Mutating a nanobody against a Cannabaceae LRR protein

The target is an LRR domain containing protein from Cannabaceae, possibly a single domain of it.

Target sequence: MLHIGGQIPTFTRLTDEPLKHIKYLPNSTYIHLYQAYDGEQQHFEEDGFQTLKELLLGKLDGLKVVKIDRGALQLLEEFEVEDCLLMQEIPSNIEQLPSLKSLQIKDMPREFMAGLQPNTGSNYSKIKHITSVAIQ

Starting nanobody sequence: EVQLVESGGGLVQAGGSLRLSCAASGFDFGYNRMTWYRQAPGKEREWVAAITSGGRTKYADSVKGRFTISRDNSKNTVYLQMNSLKPEDTAVYYCNVRLPNDSFSLEDYWGQGTQVTVSS

Modelled complex:
Amino acid sequence: MLHIGGQIPTFTRLTDEPLKHIKYLPNSTYIHLYQAYDGEQQHFEEDGFQTLKELLLGKLDGLKVVKIDRGALQLLEEFEVEDCLLMQEIPSNIEQLPSLKSLQIKDMPREFMAGLQPNTGSNYSKIKHITSVAIQ
Amino acid sequence: EVQLVESGGGLVQAGGSLRLSCAASGFDFGYNRMTWYRQAPGKEREWVAAITSGGRTKYADSVKGRFTISRDNSKNTVYLQMNSLKPEDTAVYYCNVRLPNDSFSLEDYWGQGTQVTVSS
């Protein structure tokens, strides 16, 4: 299921880097991808996705990495990742997202979850400043 | 209607082997990850193994090296080959598929389960 823009739910099967063609769409405020992308990487390119407020990624079986370039996702307020079997780490630049206030992490691999443990997780410092973090 | 039917469970001595099957219908089998879970008496349901549509596999540490998940897309069937069975593998084994729904969430579908009992 793919849901873009904020009004109309759609379901499509996407190939590698399909989101780079939509990053400049006017009025795009949310992207919800549930089992709609087979690629190994989601890349938010430099200065891209400037109107996006919500990004929800669920059951993306091929997804291994989310890469966020400098200046991307400047208005992103909510990021959710759920049940991405092969994804082992949060995005490297998540701590630099200036508007991010909600992070939802659900049913992620054990390695992913271990990296976010307070005081022992290698990636905990990247999320400790976020106002609302839910891990389940 | 999504239907998952497990079979192949039974009683086996420690060190033995069993092969579970799960016949699936009501969804696009070849497009979807298939997962095995198990539930021992008095315990929560536990993730065991998964196989993606492309054939990539992942296993819980407790079964890695002993269990093998596989699929046959022409028969809409997922398998769990269980070798070197231990008494702690005793559980009801469930086949699972997780599908997105129209409410922008993920929904789990389960079979009825098949009992595996490993005696010492």
């Amino acid at each position: 299921m793919l849901h873009i823009g904020g009004q109309i739910p759609t379901f499509t099967r996407l190939t590698d880097e399909p989101l780079k063609h939509i990053k400049y769409l006017p009025n795009s405020t949310y992207i919800h991808l549930y089992q709609a992308y087979d690629g190994e990487q989601q890349h938010f390119e430099e200065d891209g996705f400037q109107t996006l407020k919500e990004l929800l990624l669920g059951k993306l079986d091929g997804l291994k990495v989310v890469k966020i370039d400098r200046g991307a996702l400047q208005l992103l307020e909510e990021f959710e990742v759920e049940d991405c079997l092969l994804m082992q780490e949060i995005p490297s630049n998540i701590e630099q997202l200036p508007s991010l206030k909600s992070l939802q992490i659900k049913d992620m691999p054990r390695e992913f979850m271990a990296g976010l443990q307070p005081n022992t997780g290698s990636n905990y410092s990247k999320i400790k400043h976020i106002t609302s973090v839910a891990i389940q | 209607e999504v239907q998952l039917v497990e079979s192949g469970g039974g009683l086996v001595q420690a060190g033995g082997s069993l092969r579970l099957s799960c016949a699936a219908s009501g969804f696009d089998f070849g497009y979807n990850r298939m997962t095995w879970y198990r539930q021992a008496p008095g315990k929560e349901r536990e993730w065991v193994a998964a196989i993606t549509s492309g054939g990539r596999t992942k296993y819980a540490d407790s079964v890695k090296g002993r269990f093998t998940i596989s699929r046959d897309n022409s028969k809409n069937t997922v398998y769990l080959q269980m070798n070197s069975l231990k008494p702690e593998d005793t559980a009801v084994y469930y086949c699972n598929v997780r599908l997105p729904n129209d409410s922008f969430s993920l929904e789990d579908y389960w079979g009825q389960g098949t009992q595996v009992t490993v005696s010492s």

All structures and effects on binding described here are computational predictions, not measurements.

1. Is the R56I+L106S mutant predicted to be a poorer binder than its parent, the starting nanobody? Result: No, it is predicted to be a better one. Binder R56 in CDR2 sits near the like-charged target K64, whereas I56 lies against target L86, plausibly trading repulsion for a hydrophobic contact. In CDR3, S106 gives up leucine's contacts with target K59 and E82 but hydrogen-bonds to target Y34. Either mutation could account for the gain, and this mutant becomes the parent.

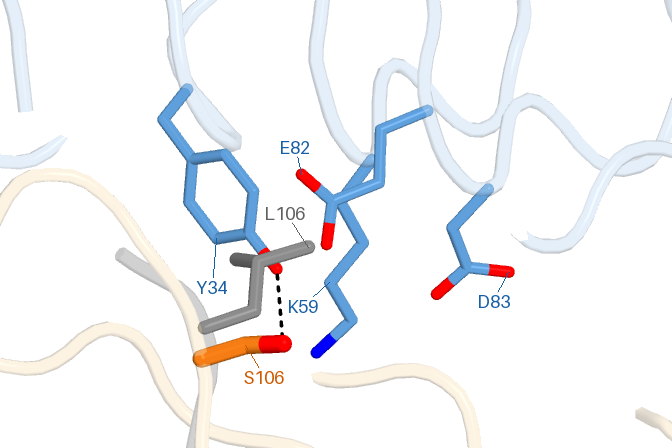
L106S beside target Y34, K59, E82 and D83, with the old side chain gray, the new one orange and target residues blue. Only one of the repeated predictions is pictured each time, with dashes for its possible hydrogen bonds; some don't hold up in repeat predictions, and the text doesn't count them.

2. Does N32K+R33G+S53I tend to improve or spoil predicted binding? Result: It spoils it badly, leaving no reliable placement on the target. In the parent's CDR1, N32 hydrogen-bonds to target Q35, and R33 forms salt bridges with target D61 and D83. Glycine cannot supply those bridges, a likely cause of the loss. Binder S53 in CDR2 only grazes target R13.

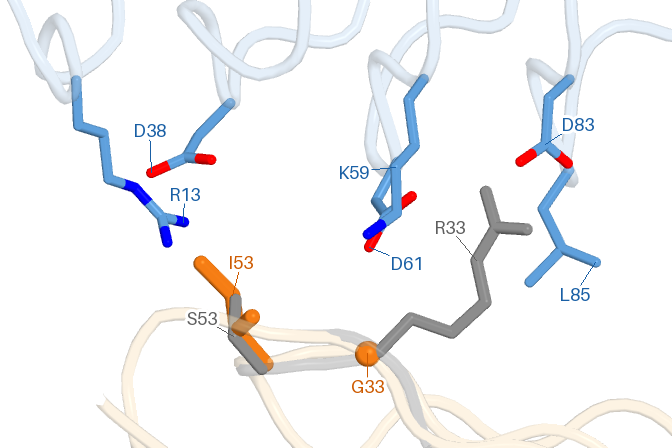
R33G and S53I overlaid on the parent's pose, near target R13, D38, D61 and D83.

3. If the binder carried Y31T+R33L+I56T, would its modelled binding get stronger? Result: No, it would weaken sharply, with no dependable docking. Leucine might preserve R33's nonpolar contact with target L85, but it cannot pair with the nearby aspartates. The threonines also shrink binder Y31, which rests against target R13 and Q35, and binder I56, which meets target L86.

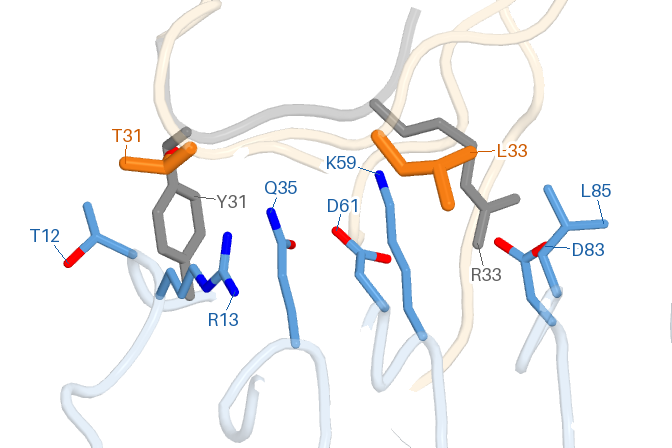
R33L and Y31T with target R13, Q35, D61, D83 and L85.

4. Is predicted binding preserved, improved or reduced following S53Y+R98P? Result: Greatly reduced, and the bound arrangement becomes uncertain. Binder R98 in CDR3 forms salt bridges with target D83 and D107, while its backbone hydrogen-bonds to target K59. Proline removes the charge and constrains that backbone, which probably matters more than the added bulk at binder position 53.

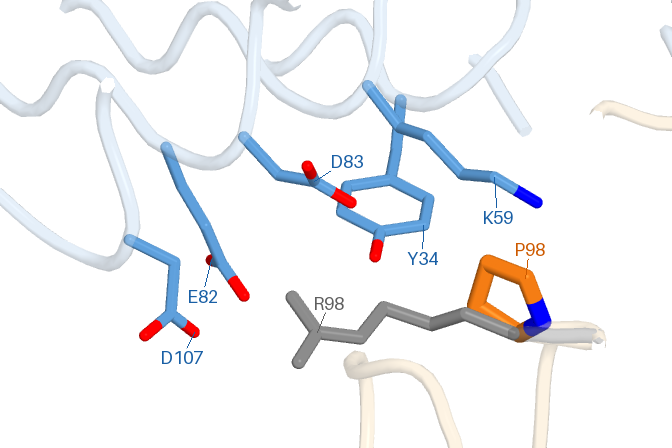
R98P overlaid on the parent's pose, near target K59, D83 and D107.

5. Is the P100F+S106L mutant expected to bind more poorly than the parent? Result: Yes, far more poorly, with no trustworthy pose. Binder P100 and S106 both lie against target Y34, and the serine hydrogen-bonds to it. Enlarging both while removing proline's rigidity may unsettle CDR3 in this parent, though the contacts do not establish a cause.

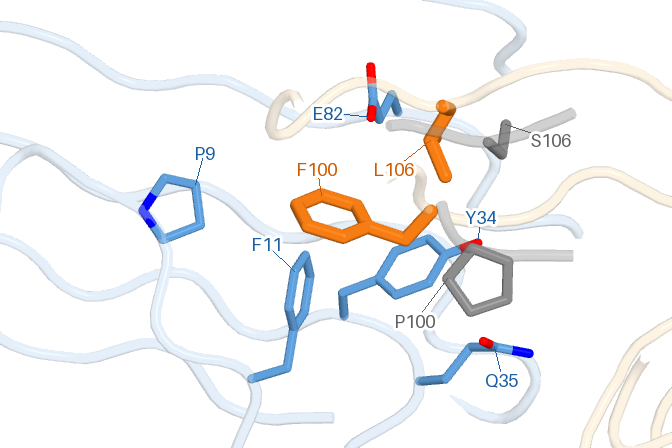
P100F and S106L with target P9, F11, Y34, Q35 and E82.

6. Does Y31D+R33G+R98K+S106G tend to help or harm modelled binding? Result: It harms it severely, and no clear binding mode emerges. The binder loses the arginines that converge on target D83, the tyrosine ring against target R13 and Q35, and the serine hydroxyl beside target Y34. K98 keeps a positive charge, but this mutant cannot show whether lysine alone would serve.

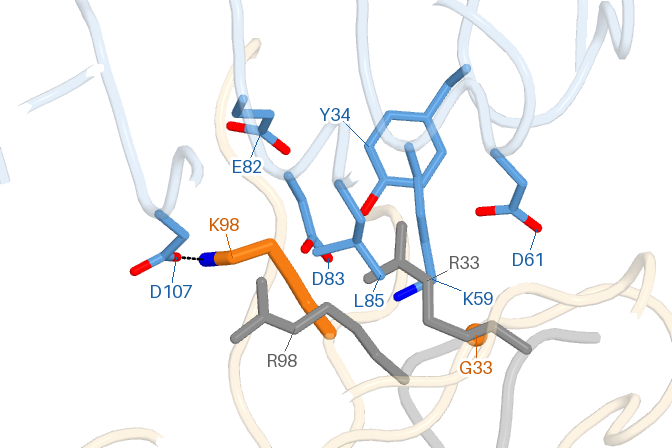
R98K and R33G with target D61, D83, L85 and D107.

7. Would T52S+I56A+P100A make predicted binding stronger? Result: No, it would weaken instead. Binder S52 still meets target D61 and binder A100 still meets target Y34, but A56 scarcely reaches target L86. Binder R98 also loses its close fit against target D83. Every mutation trims a side chain, so looser packing is a reasonable explanation.

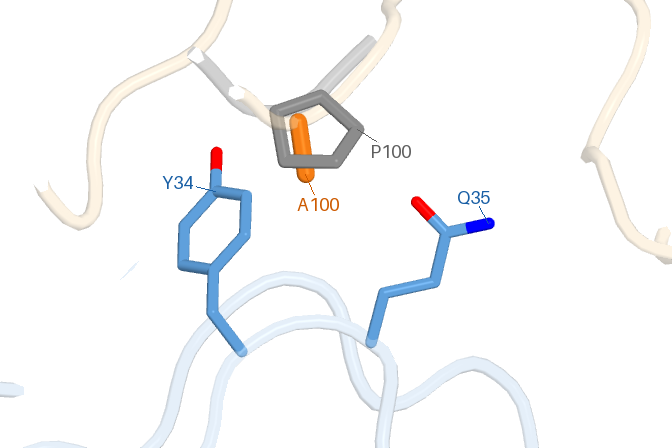
P100A beside target Y34 and Q35.

8. Is computed binding preserved, improved or reduced following A50V+R98S+S105Q+S106G? Result: Reduced by a wide margin, with no convincing complex. Serine cannot replace R98's salt bridges to target D83 and D107, and glycine removes the S106 side chain from target Y34. Valine may also crowd target L85, which binder A50 already touches. Binder S105 has little contact to lose.

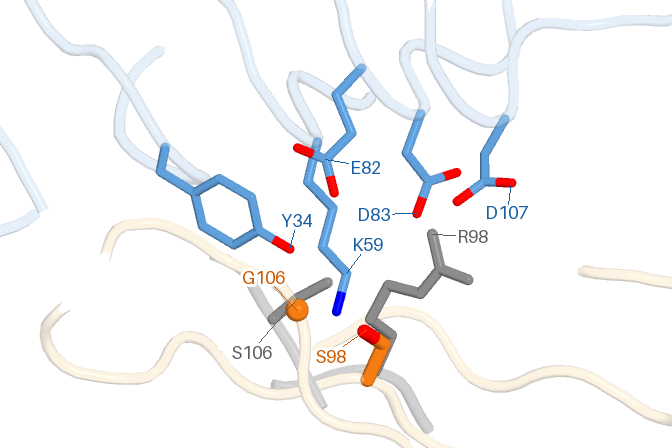
R98S and S106G with target Y34, D83 and D107.

9. Is the K58N+R98Y+P100Y mutant predicted to be a poorer binder than the parent? Result: Yes, much poorer, and it cannot be placed reliably. Binder K58 in CDR2 pairs with target E111, lies along target L85 and hydrogen-bonds to that leucine's backbone. Neutralizing both K58 and R98 probably costs attraction to separate acidic patches, while Y100 adds bulk where proline meets target Y34.

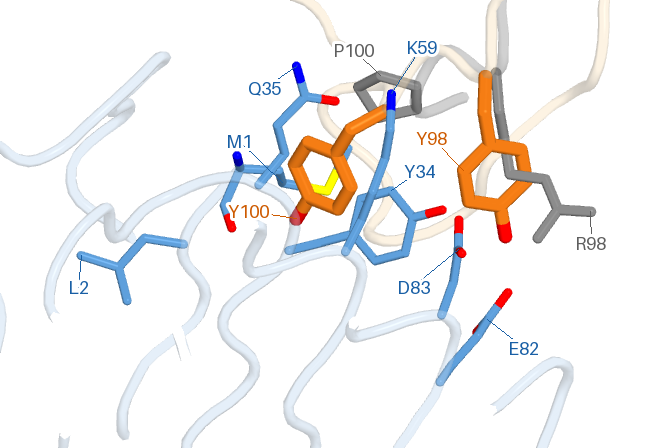
R98Y and P100Y overlaid on the parent's pose, near target Y34, Q35, K59 and D83.

10. Does I56L+K58Y+S105F tend to improve or spoil expected binding? Result: It spoils it heavily, leaving the pose unresolved although binder R33 and R98 remain. Tyrosine cannot reproduce K58's salt bridge with target E111, which is one plausible cause. The reshaped side chain beside target L86 and the large ring replacing S105 near target Y34 could also contribute.

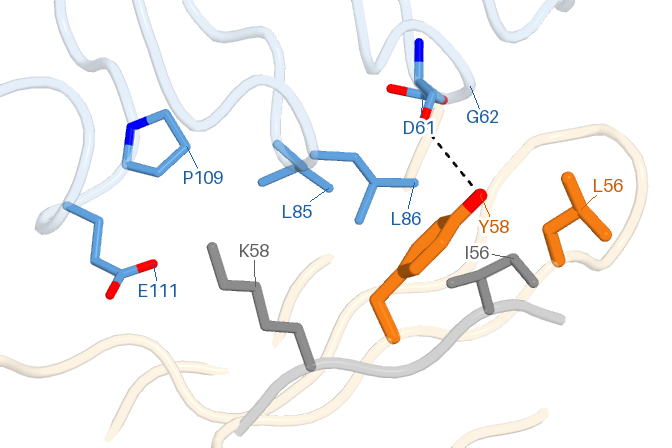
K58Y and I56L with target L85, L86, P109 and E111.

11. If the binder carried R98G+L99E+F104Y, would predicted binding get stronger? Result: No, it would weaken greatly, with no settled docking. Removing R98 and placing glutamate next door makes CDR3 more negative, which probably suits target D83 and D107 poorly. In the parent, L99 only brushes target K59, and F104 rests on target M1 and H3.

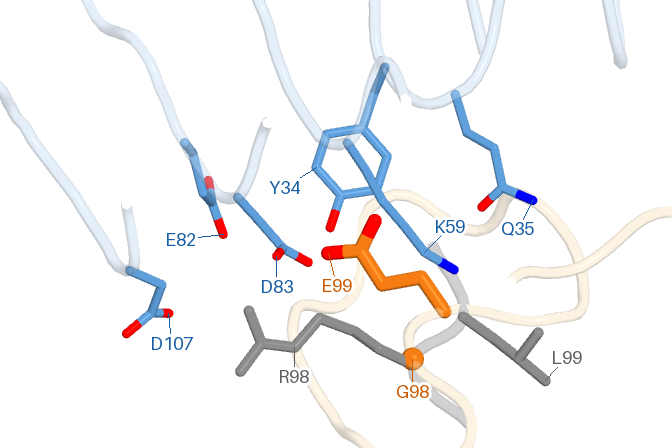
R98G and L99E overlaid on the parent's pose, near target K59, E82, D83 and D107.

12. Is modelled binding preserved, improved or reduced following K58R+F104Y? Result: Reduced. Binder R58 retains lysine's interactions with target L85 and E111 and also reaches target L86. Binder Y104 stays against target M1 and H3 and adds a hydrogen bond to the histidine. These contacts do not explain the decline, a reminder that added interactions need not make a better design.

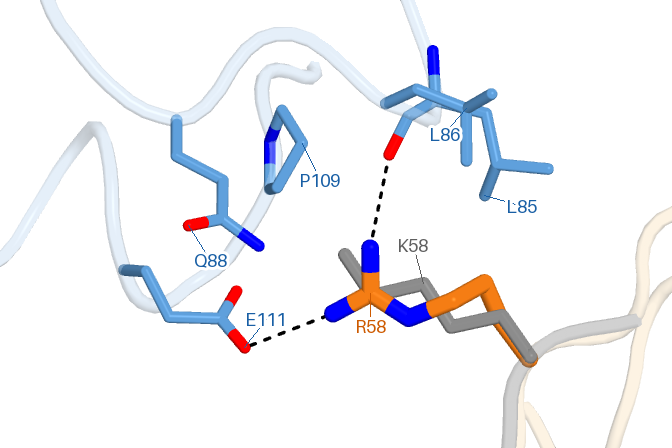
K58R with target L85, L86 and E111.

13. Is the G30S+G54K+F104Y+S106L mutant expected to be a poorer binder than the parent? Result: No, it is expected to be better. Binder L106 regains contact with target K59 and E82 at the cost of serine's hydrogen bond. Binder Y104 hydrogen-bonds to target H3 and, through its backbone, to target Y34. K54 in CDR2 just reaches target D38, while S30 in CDR1 makes no lasting contact. Elsewhere, binder R33 gains contact with target K59, and binder P100 shifts from target Y34 to Q35. F104Y and S106L have each appeared in a losing mutant, so credit belongs to the combination, which becomes the parent.

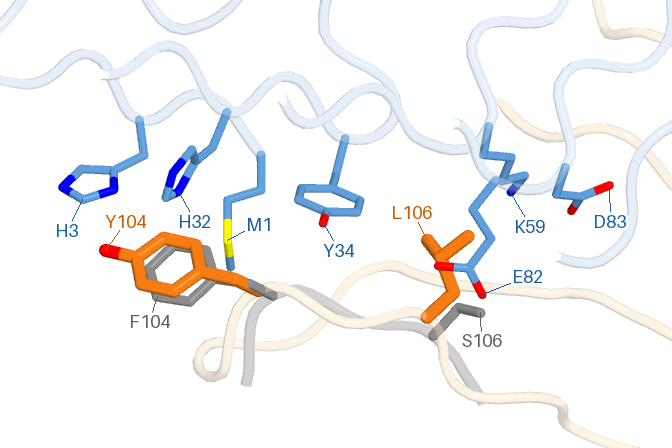
F104Y and S106L with target M1, H3, Y34, K59 and E82.

14. Does K54R+L99P+L106W tend to help or harm predicted binding? Result: It harms it greatly. Binder R54 gains a salt bridge with target D38, and W106 touches the same target residues as leucine: Y34, K59 and E82. However, binder N32 loses its hydrogen bond to target Q35, and binder R33 loses contact with target K59. The rigid P99 or bulky W106 may displace neighboring CDR1.

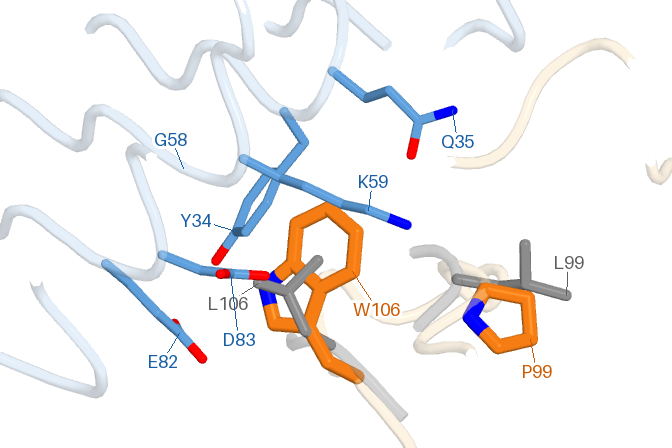
L106W and L99P with target Y34, Q35, K59 and E82.

15. Would N32L+T52M+Y104W strengthen computed binding? Result: No, it would weaken drastically, and the binder's position becomes unclear. Leucine's side chain cannot make hydrogen bonds like those from N32 to target Q35 and K59. Methionine lengthens the side chain against target D61, and tryptophan replaces the tyrosine bonded to target H3. Lost polar contacts and crowding are both possible causes.

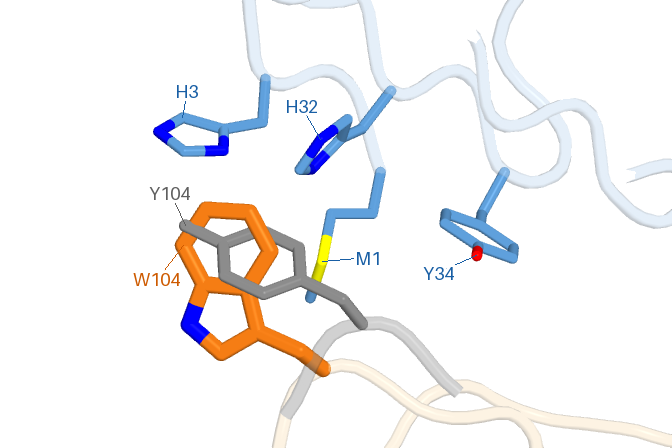
Y104W overlaid on the parent's pose, near target M1, H3, H32 and Y34.

16. Is predicted binding preserved, improved or reduced following R98N+N101T? Result: Strongly reduced. Binder N98 keeps the backbone hydrogen bond and contact with target K59, but the salt bridges with target D83 and D107 disappear. In the same loop, N101T loses only a glancing touch on target M1. This points to arginine's charge and reach as the main loss, although the mutations are not tested separately.

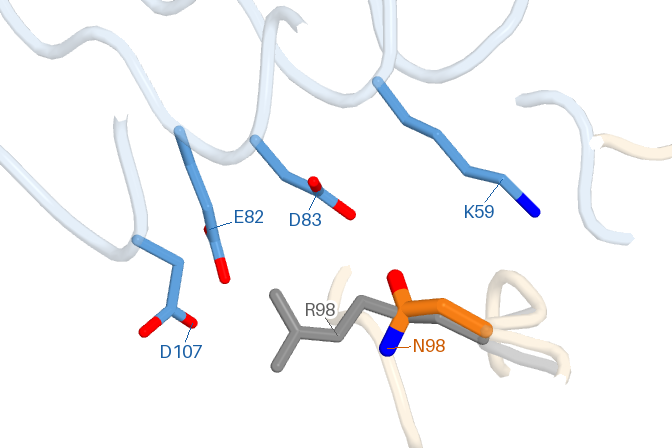
R98N with target K59, E82, D83 and D107.

17. Is the R33H+Y104F mutant modelled as a poorer binder than the parent? Result: Yes, far poorer, with no credible docking. Y104F removes a hydroxyl near target H3, but earlier parents dock with F104, so suspicion falls on R33H. Histidine is shorter than arginine and mostly neutral, making it an unlikely bridge between target D61 and D83.

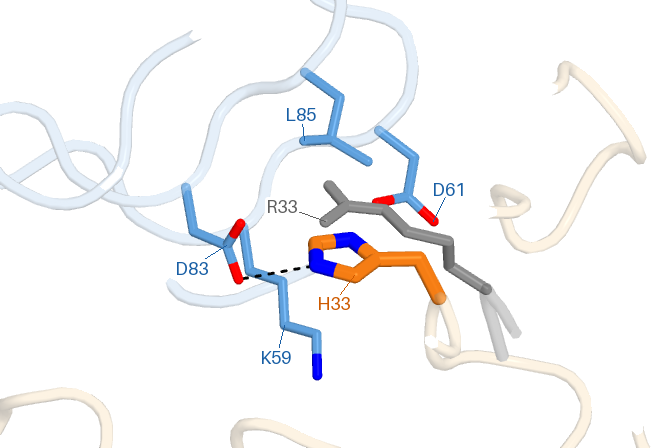
R33H with target K59, D61, D83 and L85.

18. Does S53E+P100F+S105T tend to improve or spoil predicted binding? Result: It tends to improve it, and the mutations are kept. Where binder P100 meets target Q35, F100 spreads across target Y34, G58 and K59. Binder E53 sits near the like-charged target D38 and D61, yet its neighbor K54 now forms a salt bridge with that D38. Binder T105 makes no persistent contact. Binder L106 gains contact with target D83, while Y104 loosens against target H3 and Y34, and R33 leaves target K59. The broad ring and new bridge may outweigh these costs. F100 and L106 also occur together in mutant 5, so their value appears to depend on the surrounding sequence.

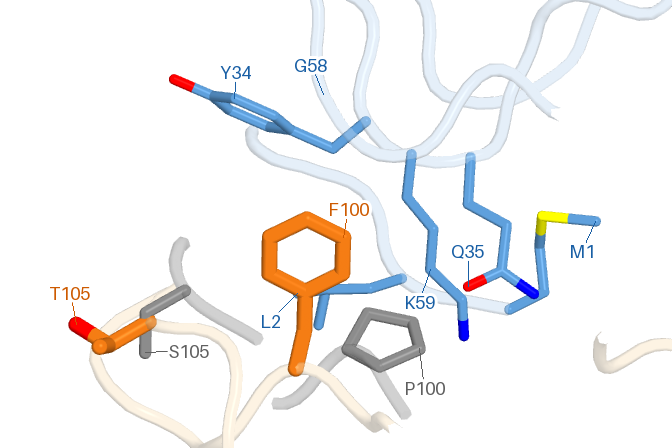
P100F and S105T with target M1, Y34, Q35, G58 and K59.

The best design is mutant 18, which carries G30S+S53E+G54K+R56I+P100F+F104Y+S105T relative to the start. It is predicted to bind far better than the starting nanobody, and its interface is modelled with confidence.

Final sequence: EVQLVESGGGLVQAGGSLRLSCAASGFDFSYNRMTWYRQAPGKEREWVAAITEKGITKYADSVKGRFTISRDNSKNTVYLQMNSLKPEDTAVYYCNVRLFNDSYTLEDYWGQGTQVTVSS

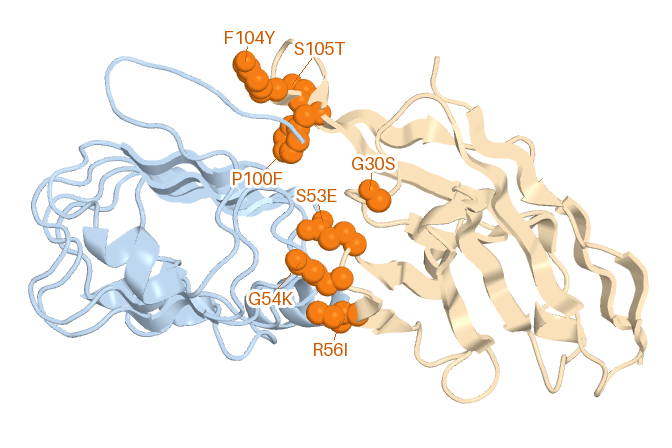
The final complex, with the target pale blue, the binder pale orange and side chains that differ from the start as orange spheres.

The predictions favor a binder that meets this target's acidic residues with long, positive side chains. Binder R33 spans target D61 and D83, and binder R98 spans target D83 and D107. Every mutant replacing either fares far worse, though always alongside other mutations. Around them, binder K58 pairs with target E111 and binder K54 with target D38, while the binder's framework D61 pairs with target R110.

The favored design also has polar N32 hydrogen-bonding to target Q35 and K59, and aromatic Y31 against target R13. Small A50 and branched I56 cover target L85 and L86, and T52 meets target D61. In CDR3, F100 lies over target Y34, G58 and K59, with L106 beside target K59, E82 and D83, a pairing favored only in the later sequence background.

The predictions argue chiefly against shortening or neutralizing binder R33 and R98. More tentatively, they disfavor replacing binder N32 or K58, trimming several packing side chains together, and putting proline at binder positions 98 or 99 or tryptophan at 104 or 106.